# Antibody Fv variants against a DUF433 domain-containing protein

The binder covers a largely helical surface, with a short stretch of loop, on a DUF433 domain-containing protein from Actinomycetes. All structures and binding effects described here are computed predictions, not experimental findings.

Target sequence: MTAAAIEPEPVPLTRDAAGRLVVIGTRVPLDTLVAAFERGDSPEAIHESYPTVSLGDIYAIFTYCVRHRDDVNAYLAGRAEERGAQRAEIETRFPPDGLRAKLLARPDA

Starting Fv: VH: QVQLVQSGAEVKKPGASVKVSCKAFGYTFTDHGMHWVRQAPGQGLEWVGWISRQLFLTRYAQKFQGRVTMTRDTSISTAYMELSRLRSDDTAVYYCARGQPNSPGVLDSWGQGTMVTVSS VL: DIQMTQSPSSVSASVGDRVTIACQASQYIDNELNWYQQRPGKAPQLLIYAASNLQSGVPSRFSGSGSGTDFTLTINSLQPEDFATYYCQQYDDYYLTFGGGTKLEIK

Here is the predicted structure of the unmutated complex.
């Protein structure tokens, strides 16, 4: 009959066991997608790099980010602080001198 | 060919605000983030903050949190830094500096600087 | 919060000398370190990125080395135009920190 109104869709993000925002149905963090996009990758290039995340979900997530910049900024800043604290703790226990320390300090991807 | 052209010198009283502009030429503005760095007379470089290329995400140094706002207008390829509640120790030259697209922490092109003087 | 310590704070040298400037990070930063030159009255200019890569247009007498926490900038065969202040800078998760600077003066 008459076409229905465009239905609202939820943002395809959920929290994992560590409290990180990830794309629903995947293990890909929001941080990873934002970093790639802000580094210069197109949504299409990001999809090629992370094919378990649909192109539609990538666009939906970036639309959410544009509409909620303050909230997303606060989340990403808090994640950056967490990674800094984890790196400092690891370096106290395993003084930096090579690959092992670097691997333990890597942010989640 | 890359060029960042900043607005002219400003003289302000304590408690006022200043908004410095940085107009970009010679590259695709939306491919690069923008940093702001200041230098008080006779002092070293101090990072103020950053705004991202397309999502306008911001990061500010802790000492400026709550006093600085960074924005950009892509229609005129211009970035802005607004600093409020000015104090005499905010007297400095303020630089804009472009981040590389694949390495946003690499400041590969700098504006000429804008002197902001805060005095009674 | 990563602090960058540069040494020396100043150095006097003659044209033709070799000068080495040190930069130390308070935490492991791998190779996320850049070097800038600032001539008197001018804006800074990028010299070296990612510890050891020369920026386009920078003379080959400049070189950078190091990783982890200890980094050096070396200027071989110092020229009169190298009279400037040099800054190291790190980048970590969207935050930057500059070293205090090293002023290079001609004897």
């Amino acid at each position: 009959m008459t076409a229905a109104a465009i239905e609202p869709e939820p943002v395809p993000l959920t929290r994992d066991a560590a409290g990180r925002l990830v794309v629903i149905g995947t293990r890909v963090p929001l941080d990873t997608l934002v970093a790639a996009f802000e580094r210069g990758d197109s949504p299409e290039a990001i999809h090629e790099s992370y094919p378990t995340v649909s192109l539609g979900d990538i666009y939906a997530i970036f639309t959410y980010c544009v509409r909620h910049r303050d909230d997303v900024n606060a989340y990403l800043a808090g994640r950056a602080e967490e990674r800094g604290a984890q790196r400092a703790e690891i370096e106290t226990r395993f003084p930096p001198d090579g690959l092992r320390a670097k691997l333990l300090a890597r942010p989640d991807a | 060919q890359v060029q960042l052209v900043q607005s002219g010198a400003e003289v302000k009283k304590p408690g006022a605000s200043v908004k410095v502009s940085c107009k970009a030429f010679g590259y695709t503005f939306t491919d690069h983030g923008m940093h702001w760095v200041r230098q008080a007379p006779g002092q070293g470089l101090e990072w103020v903050g950053w705004i991202s290329r397309q999502l306008f995400l911001t990061r500010y140094a802790q000492k400026f949190q709550g006093r600085v706002t960074m924005t950009r207008d892509t229609s005129i390829s211009t970035a802005y830094m607004e600093l409020s509640r000015l104090r005499s120790d905010d007297t400095a030259v303020y630089y804009c500096a472009r981040g590389q697209p694949n390495s946003p922490g690499v400041l590969d092109s700098w504006g000429q600087g804008t002197m902001v003087t805060v005095s009674s | 919060d990563i602090q960058m310590t540069q040494s020396p704070s100043s150095v006097s040298a003659s044209v033709g000398d070799r000068v080495t400037i040190a930069c130390q990070a308070s935490q492991y930063i791998d190779n996320e370190l850049n070097w800038y030159q600032q001539r008197p009255g001018k804006a800074p200019q990028l010299l070296i990125y990612a510890a050891s890569n020369l920026q386009s247009g920078v003379p080959s007498r400049f070189s950078g080395s190091g990783s982890g926490t200890d980094f050096t900038l070396t200027i071989n065969s110092l020229q009169p135009e190298d009279f400037a202040t040099y800054y190291c800078q790190q980048y970590d998760d969207y935050y930057l920190t500059f070293g205090g600077g090293t002023k290079l003066e001609i004897k």

Binder residues carry the prefix VH or VL, and all others belong to the target. Numbering is sequential along each chain and follows no antibody scheme. Each trial is built on, and compared with, the best design so far, termed the incumbent. The first incumbent is the starting Fv, which cannot be placed reliably on the target.

1. VH p.Asn102Arg, in CDR-H3, appears to boost predicted binding. The Fv now adopts a defined pose, in which VH Arg102 forms a salt bridge with Asp41 and a hydrogen bond to the backbone of Arg39. The reach and positive charge of arginine probably suit this acidic spot well enough to offset the like charge of Arg39 nearby. The mutation is carried forward.

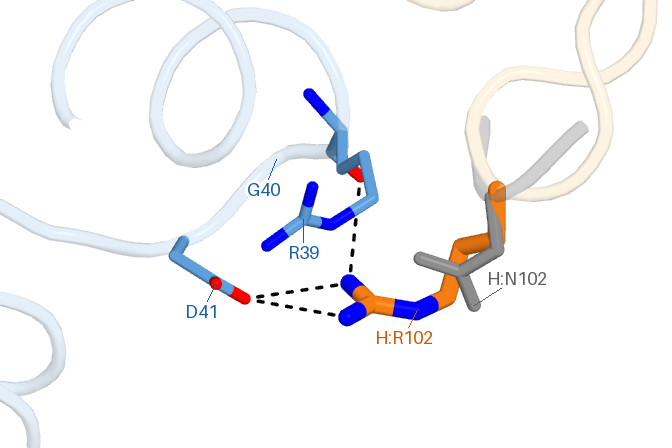
VH p.Asn102Arg is shown with target Arg39, Gly40 and Asp41, with the old side chain in gray, the new one in orange and target residues in blue. Each close-up shows one of several predicted models, with close polar atoms joined by dashes; the text goes by what most predictions agree on, which may be fewer bonds.

2. With VH p.Thr58Tyr, in CDR-H2, modelled target engagement is comparable to that of the incumbent. VH Thr58 makes backbone and side-chain hydrogen bonds with Asn73. Tyrosine keeps the backbone bond, rests against Arg69 and Asn73, and hydrogen-bonds to Asp70. Elsewhere, VH Arg59 gains contact with Ala77 and VL Asp93 with Ala80, while VH Gln54 loses backbone hydrogen bonds with Glu38 and Arg69 and VH Leu57 leaves Leu76. Gains and losses plausibly cancel, and threonine is retained.

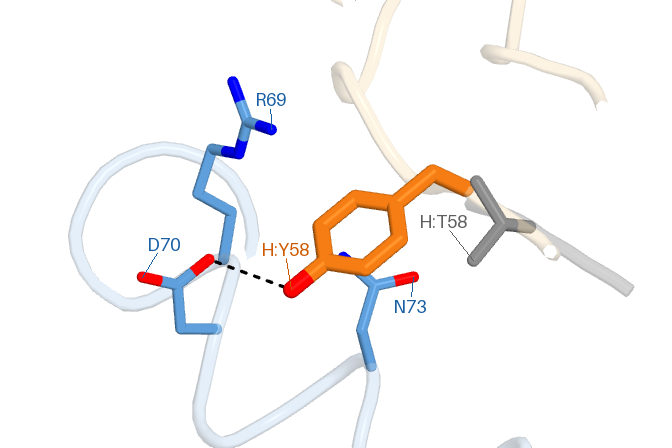
VH p.Thr58Tyr is shown with target Arg69, Asp70 and Asn73.

3. When VH p.Leu57Thr is introduced into CDR-H2, predicted affinity falls sharply. VH Leu57 lies against Asn73 and Leu76, whereas the variant has no dependable binding mode. The shorter, more polar threonine probably cannot supply the same nonpolar contact with this helix. The incumbent stands.

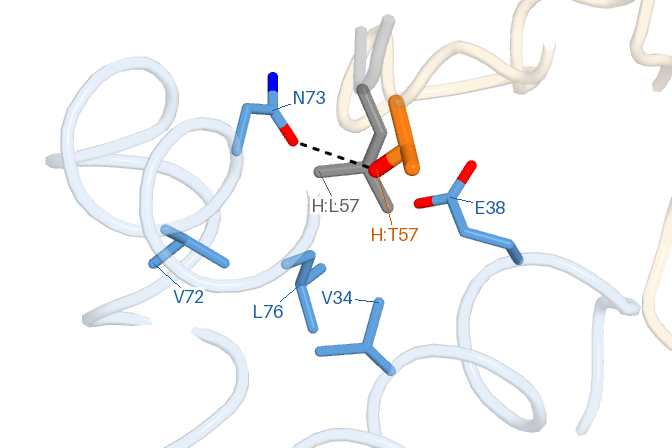
VH p.Leu57Thr is shown with target Val34, Glu38, Val72, Asn73 and Leu76.

4. The paired substitutions VH p.Leu55Tyr (CDR-H2) and VL p.Gln27Pro (CDR-L1) reduce predicted affinity. VH Leu55 sits in a mostly hydrophobic pocket of Val34, Phe37, Glu38, Cys65 and Val66, with backbone hydrogen bonds to Glu38 and Arg69. VL Gln27 only grazes Arg87, Glu91 and Pro96. The variant cannot be positioned with confidence. Tyrosine may be too large for the pocket, or proline may distort CDR-L1, but the trial does not separate the two. Neither is kept.

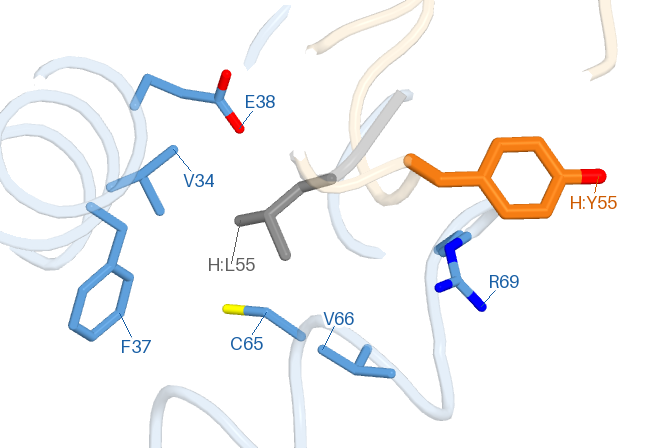
VH p.Leu55Tyr is shown with target Val34, Phe37, Glu38, Cys65, Val66 and Arg69.

5. VH p.Leu57Lys appears strongly detrimental to predicted binding. The leucine contacts with Asn73 and Leu76 give way to an uncertain placement of the whole Fv. Lysine has the length that threonine lacks but is charged, which suggests that the site needs hydrophobic bulk and that reach alone is insufficient. Leucine is retained.

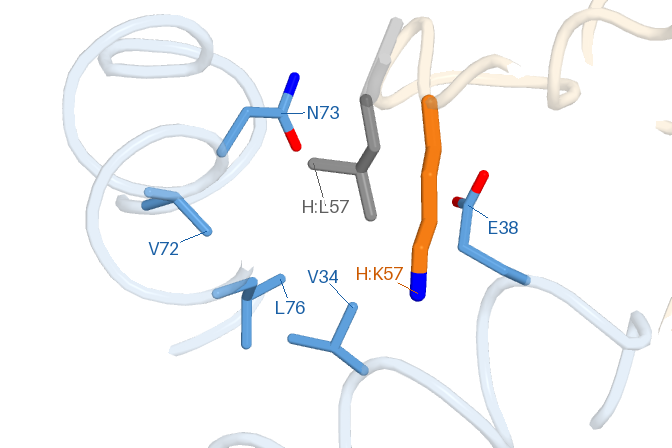
VH p.Leu57Lys is shown with target Val34, Glu38, Val72, Asn73 and Leu76.

6. Predicted affinity for the CDR-H2 variant VH p.Phe56Gly goes up. The phenylalanine leans on Arg69, whereas glycine only brushes Glu38 and Arg69. Its neighbours gain packing: VH Gln54 against Glu38, VH Leu55 against Phe62 and VH Leu57 against Arg69. In exchange, VH Arg53 loses its hydrogen bond to the Phe37 backbone, VH Gln54 its backbone bond with Arg69, and VH Leu57 its contact with Leu76. Removing the ring may let the loop settle more favorably. This variant becomes the incumbent.

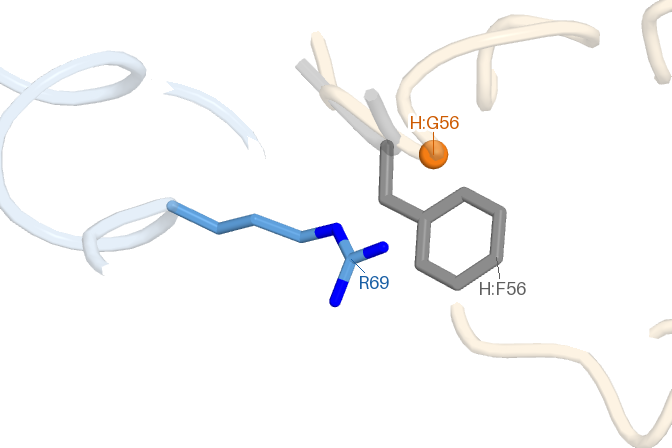
VH p.Phe56Gly is shown with target Arg69.

7. VH p.Gly56Asp appears to compromise modelled binding. Aspartate makes only marginal contact with Arg69 and Asn73 and forms no salt bridge. The pose shifts, and the packing gained in trial 6 is lost. VH Leu57 returns to Leu76 and VL Asp92 pairs with Arg87, while VH Arg102 approaches the like charge of Arg39. Since glycine outperforms both an aromatic and an acidic residue, its small size or backbone freedom is probably what matters. Glycine stays.

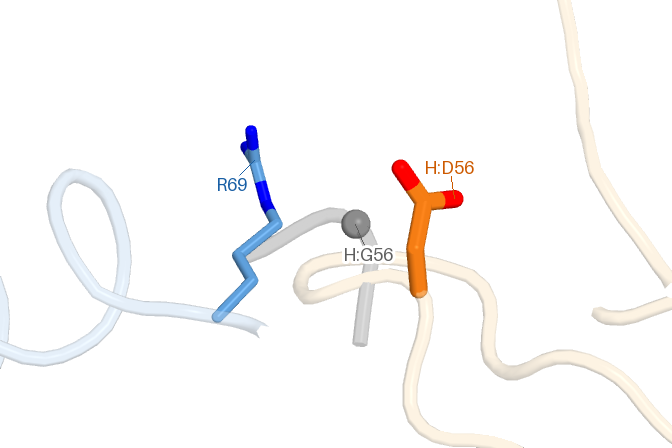
VH p.Gly56Asp is shown with target Arg69.

8. With VH p.Ser52Asn, in CDR-H2, computed target engagement is greatly reduced relative to the incumbent. VH Ser52 fits against Glu38 and hydrogen-bonds to it, but the asparagine variant yields no reliable complex. The larger amide may not fit where a compact hydroxyl does. The mutation is not kept.

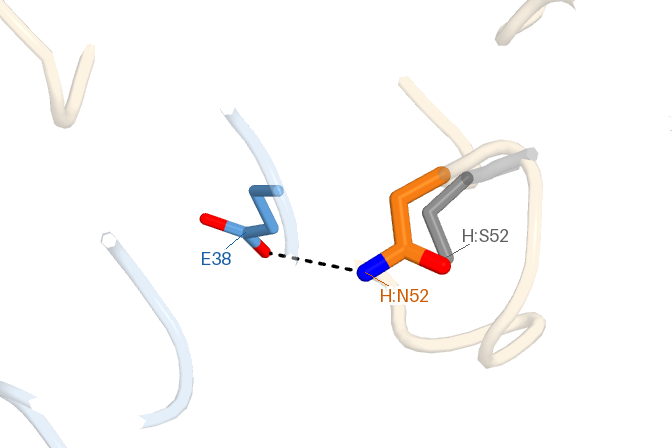
VH p.Ser52Asn is shown with target Glu38.

9. When VH p.Ser52Thr and the CDR-H3 mutation VH p.Pro101Gly are introduced together, predicted affinity rises. Threonine preserves the hydrogen bond and packing that serine makes with Glu38. VH Gly101, like the proline, skims Glu38 and Arg39, and it also comes near Gly40. The pose shifts, but these similar contacts do not explain the gain, and this trial alone cannot assign it to either mutation. Both are carried forward.

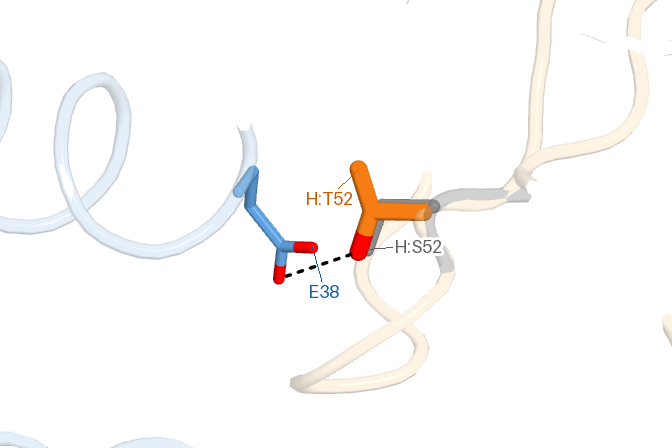
VH p.Ser52Thr is shown with target Glu38.

10. The reverse substitution VH p.Thr52Ser is about neutral with respect to predicted affinity. Although the pose moves, either residue lies against Glu38 and hydrogen-bonds to it. The variant retains VH Gly101, so the gain in trial 9 probably comes from replacing proline, perhaps through a more flexible CDR-H3. The incumbent keeps VH Thr52.

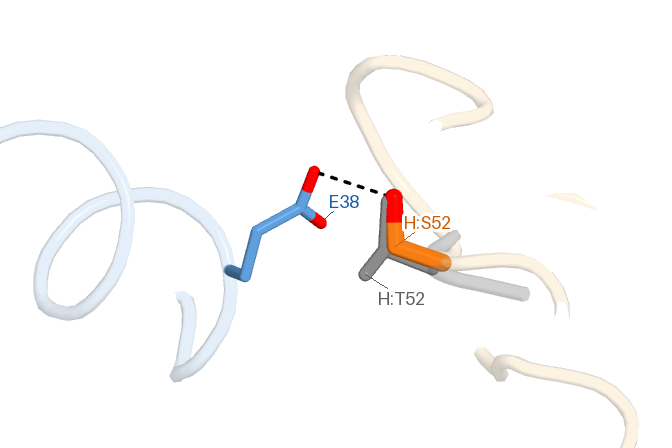
VH p.Thr52Ser is shown with target Glu38.

11. VH p.Gly105Glu, in CDR-H3, appears beneficial to predicted binding. Glycine has no persistent contact with the target, whereas glutamate forms a salt bridge with Arg39. As the pose adjusts, Arg83 gains a salt bridge with VL Asp93 and loses its packing with VL Tyr94. Better charge complementarity is the likely cause, and the mutation joins the incumbent.

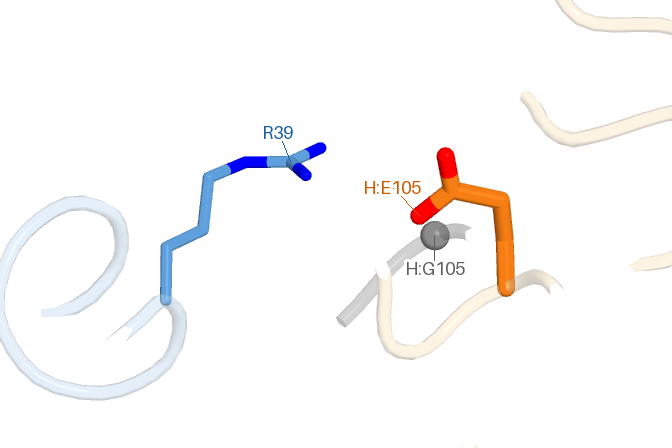
VH p.Gly105Glu is shown with target Arg39.

12. Predicted affinity for the CDR-H2 variant VH p.Gln54Leu goes down steeply. Glutamine lies against Phe37 and Glu38, while leucine lies against Phe37 and Phe62, keeping the backbone hydrogen bond with Glu38. In the altered pose, VH Arg53 bonds to the Phe37 backbone, but VH Leu55 loses Phe37, Phe62 and its backbone bond with Arg69. The new leucine seems to compete with its neighbour for the same hydrophobic patch. Glutamine is retained.

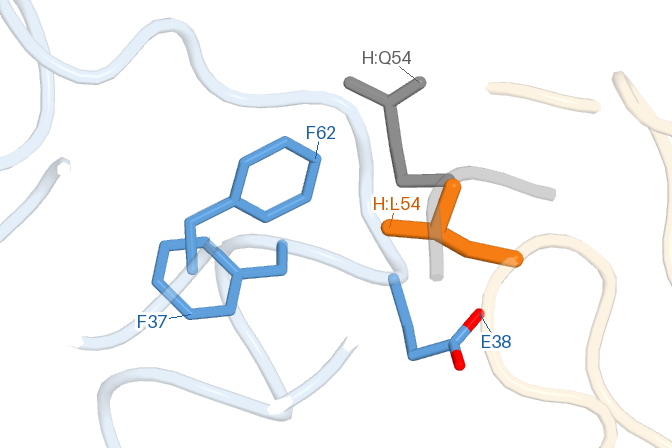
VH p.Gln54Leu is shown with target Phe37, Glu38 and Phe62.

13. VL p.Asp30Lys, in CDR-L1, appears to be neutral for modelled binding. Neither side chain engages the target consistently, which probably explains why the charge reversal is tolerated. The incumbent is unchanged.

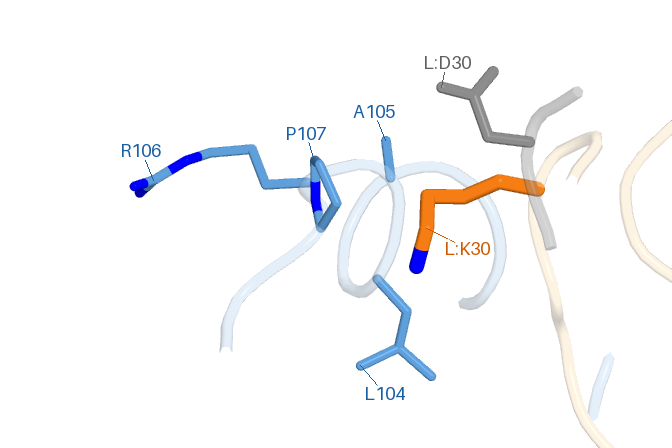
VL p.Asp30Lys is shown with target Leu104, Ala105, Arg106 and Pro107.

14. With VH p.Ser103Arg, in CDR-H3, predicted engagement remains comparable to that of the incumbent. Serine makes glancing contact with Arg39, and arginine finds no lasting partner, so little seems to be lost or gained. Serine stays.

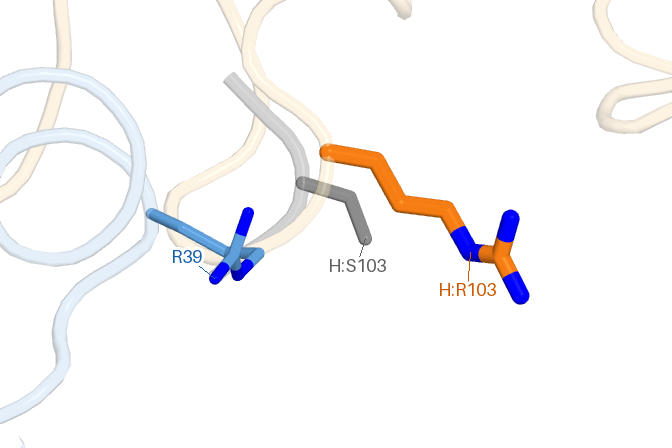
VH p.Ser103Arg is shown with target Arg39.

15. When VH p.Leu57Thr is introduced into the present incumbent, predicted affinity again falls sharply. VH Leu57 now rests against Arg69, Val72 and Asn73, and with threonine the binding mode is once more unresolved. The need for a larger nonpolar side chain apparently persists although its partners have partly changed. Leucine is retained.

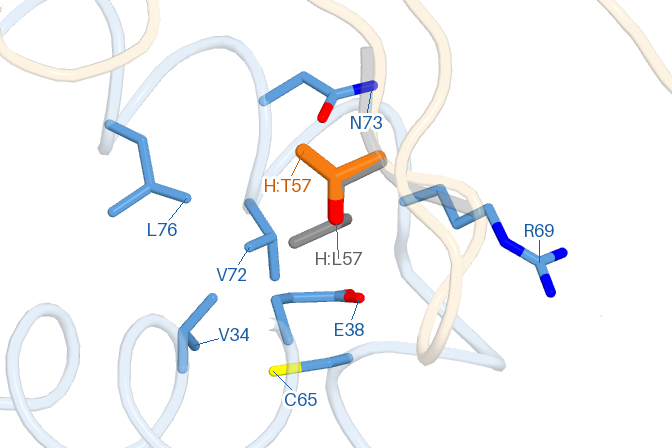
VH p.Leu57Thr is shown superimposed on the earlier design's pose, with target Val34, Glu38, Cys65, Arg69, Val72, Asn73 and Leu76.

The best design overall carries VH p.Ser52Thr, p.Phe56Gly, p.Pro101Gly, p.Asn102Arg and p.Gly105Glu, with VL unchanged. It is predicted to bind far better than the starting Fv, and its interface is modelled with confidence.

Final Fv: VH: QVQLVQSGAEVKKPGASVKVSCKAFGYTFTDHGMHWVRQAPGQGLEWVGWITRQLGLTRYAQKFQGRVTMTRDTSISTAYMELSRLRSDDTAVYYCARGQGRSPEVLDSWGQGTMVTVSS VL: DIQMTQSPSSVSASVGDRVTIACQASQYIDNELNWYQQRPGKAPQLLIYAASNLQSGVPSRFSGSGSGTDFTLTINSLQPEDFATYYCQQYDDYYLTFGGGTKLEIK

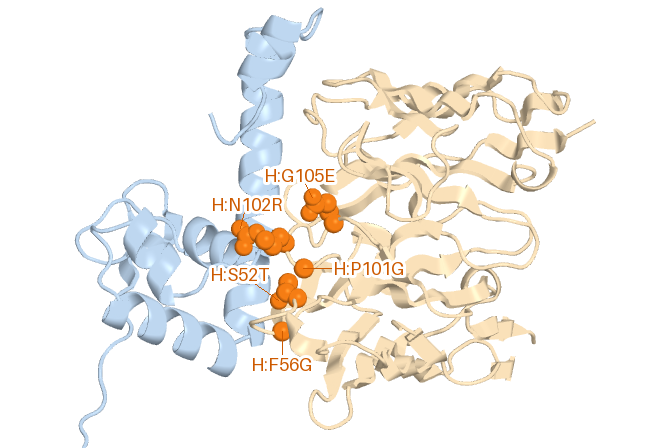
The final complex is shown with the target in pale blue, the binder in pale orange and the side chains that differ from the start as orange spheres.

The predictions favor an interface centred on CDR-H2. VH Leu55 fills the pocket formed by Val34, Phe37, Glu38, Phe62 and Cys65, and VH Leu57 supplies nonpolar bulk against Arg69, Val72 and Asn73. Glu38 is held by a small hydroxyl residue at VH 52, either serine or threonine, and by backbone hydrogen bonds with VH 53 to 55. Glutamine is preferred at VH 54, and glycine at VH 56 and probably VH 101. VH Thr58 bonds to Asn73, and VH Arg59 covers Leu76.

Around this core, the predictions favor complementary charges in CDR-H3: arginine at VH 102 for Asp41 and glutamate at VH 105 for Arg39. VL Asp92 and VL Asp93 pair with Arg87 and Arg83, respectively, VL Gln27 bonds to Arg87, and VL Tyr94 meets Ala35, although no trial isolates these contributions. The mutations tried at VH 58, VH 103 and VL 30 bring no predicted benefit. The changes to avoid are threonine or lysine at VH 57, asparagine at VH 52, a competing leucine at VH 54, phenylalanine or aspartate at VH 56, and tyrosine at VH 55 combined with proline at VL 27.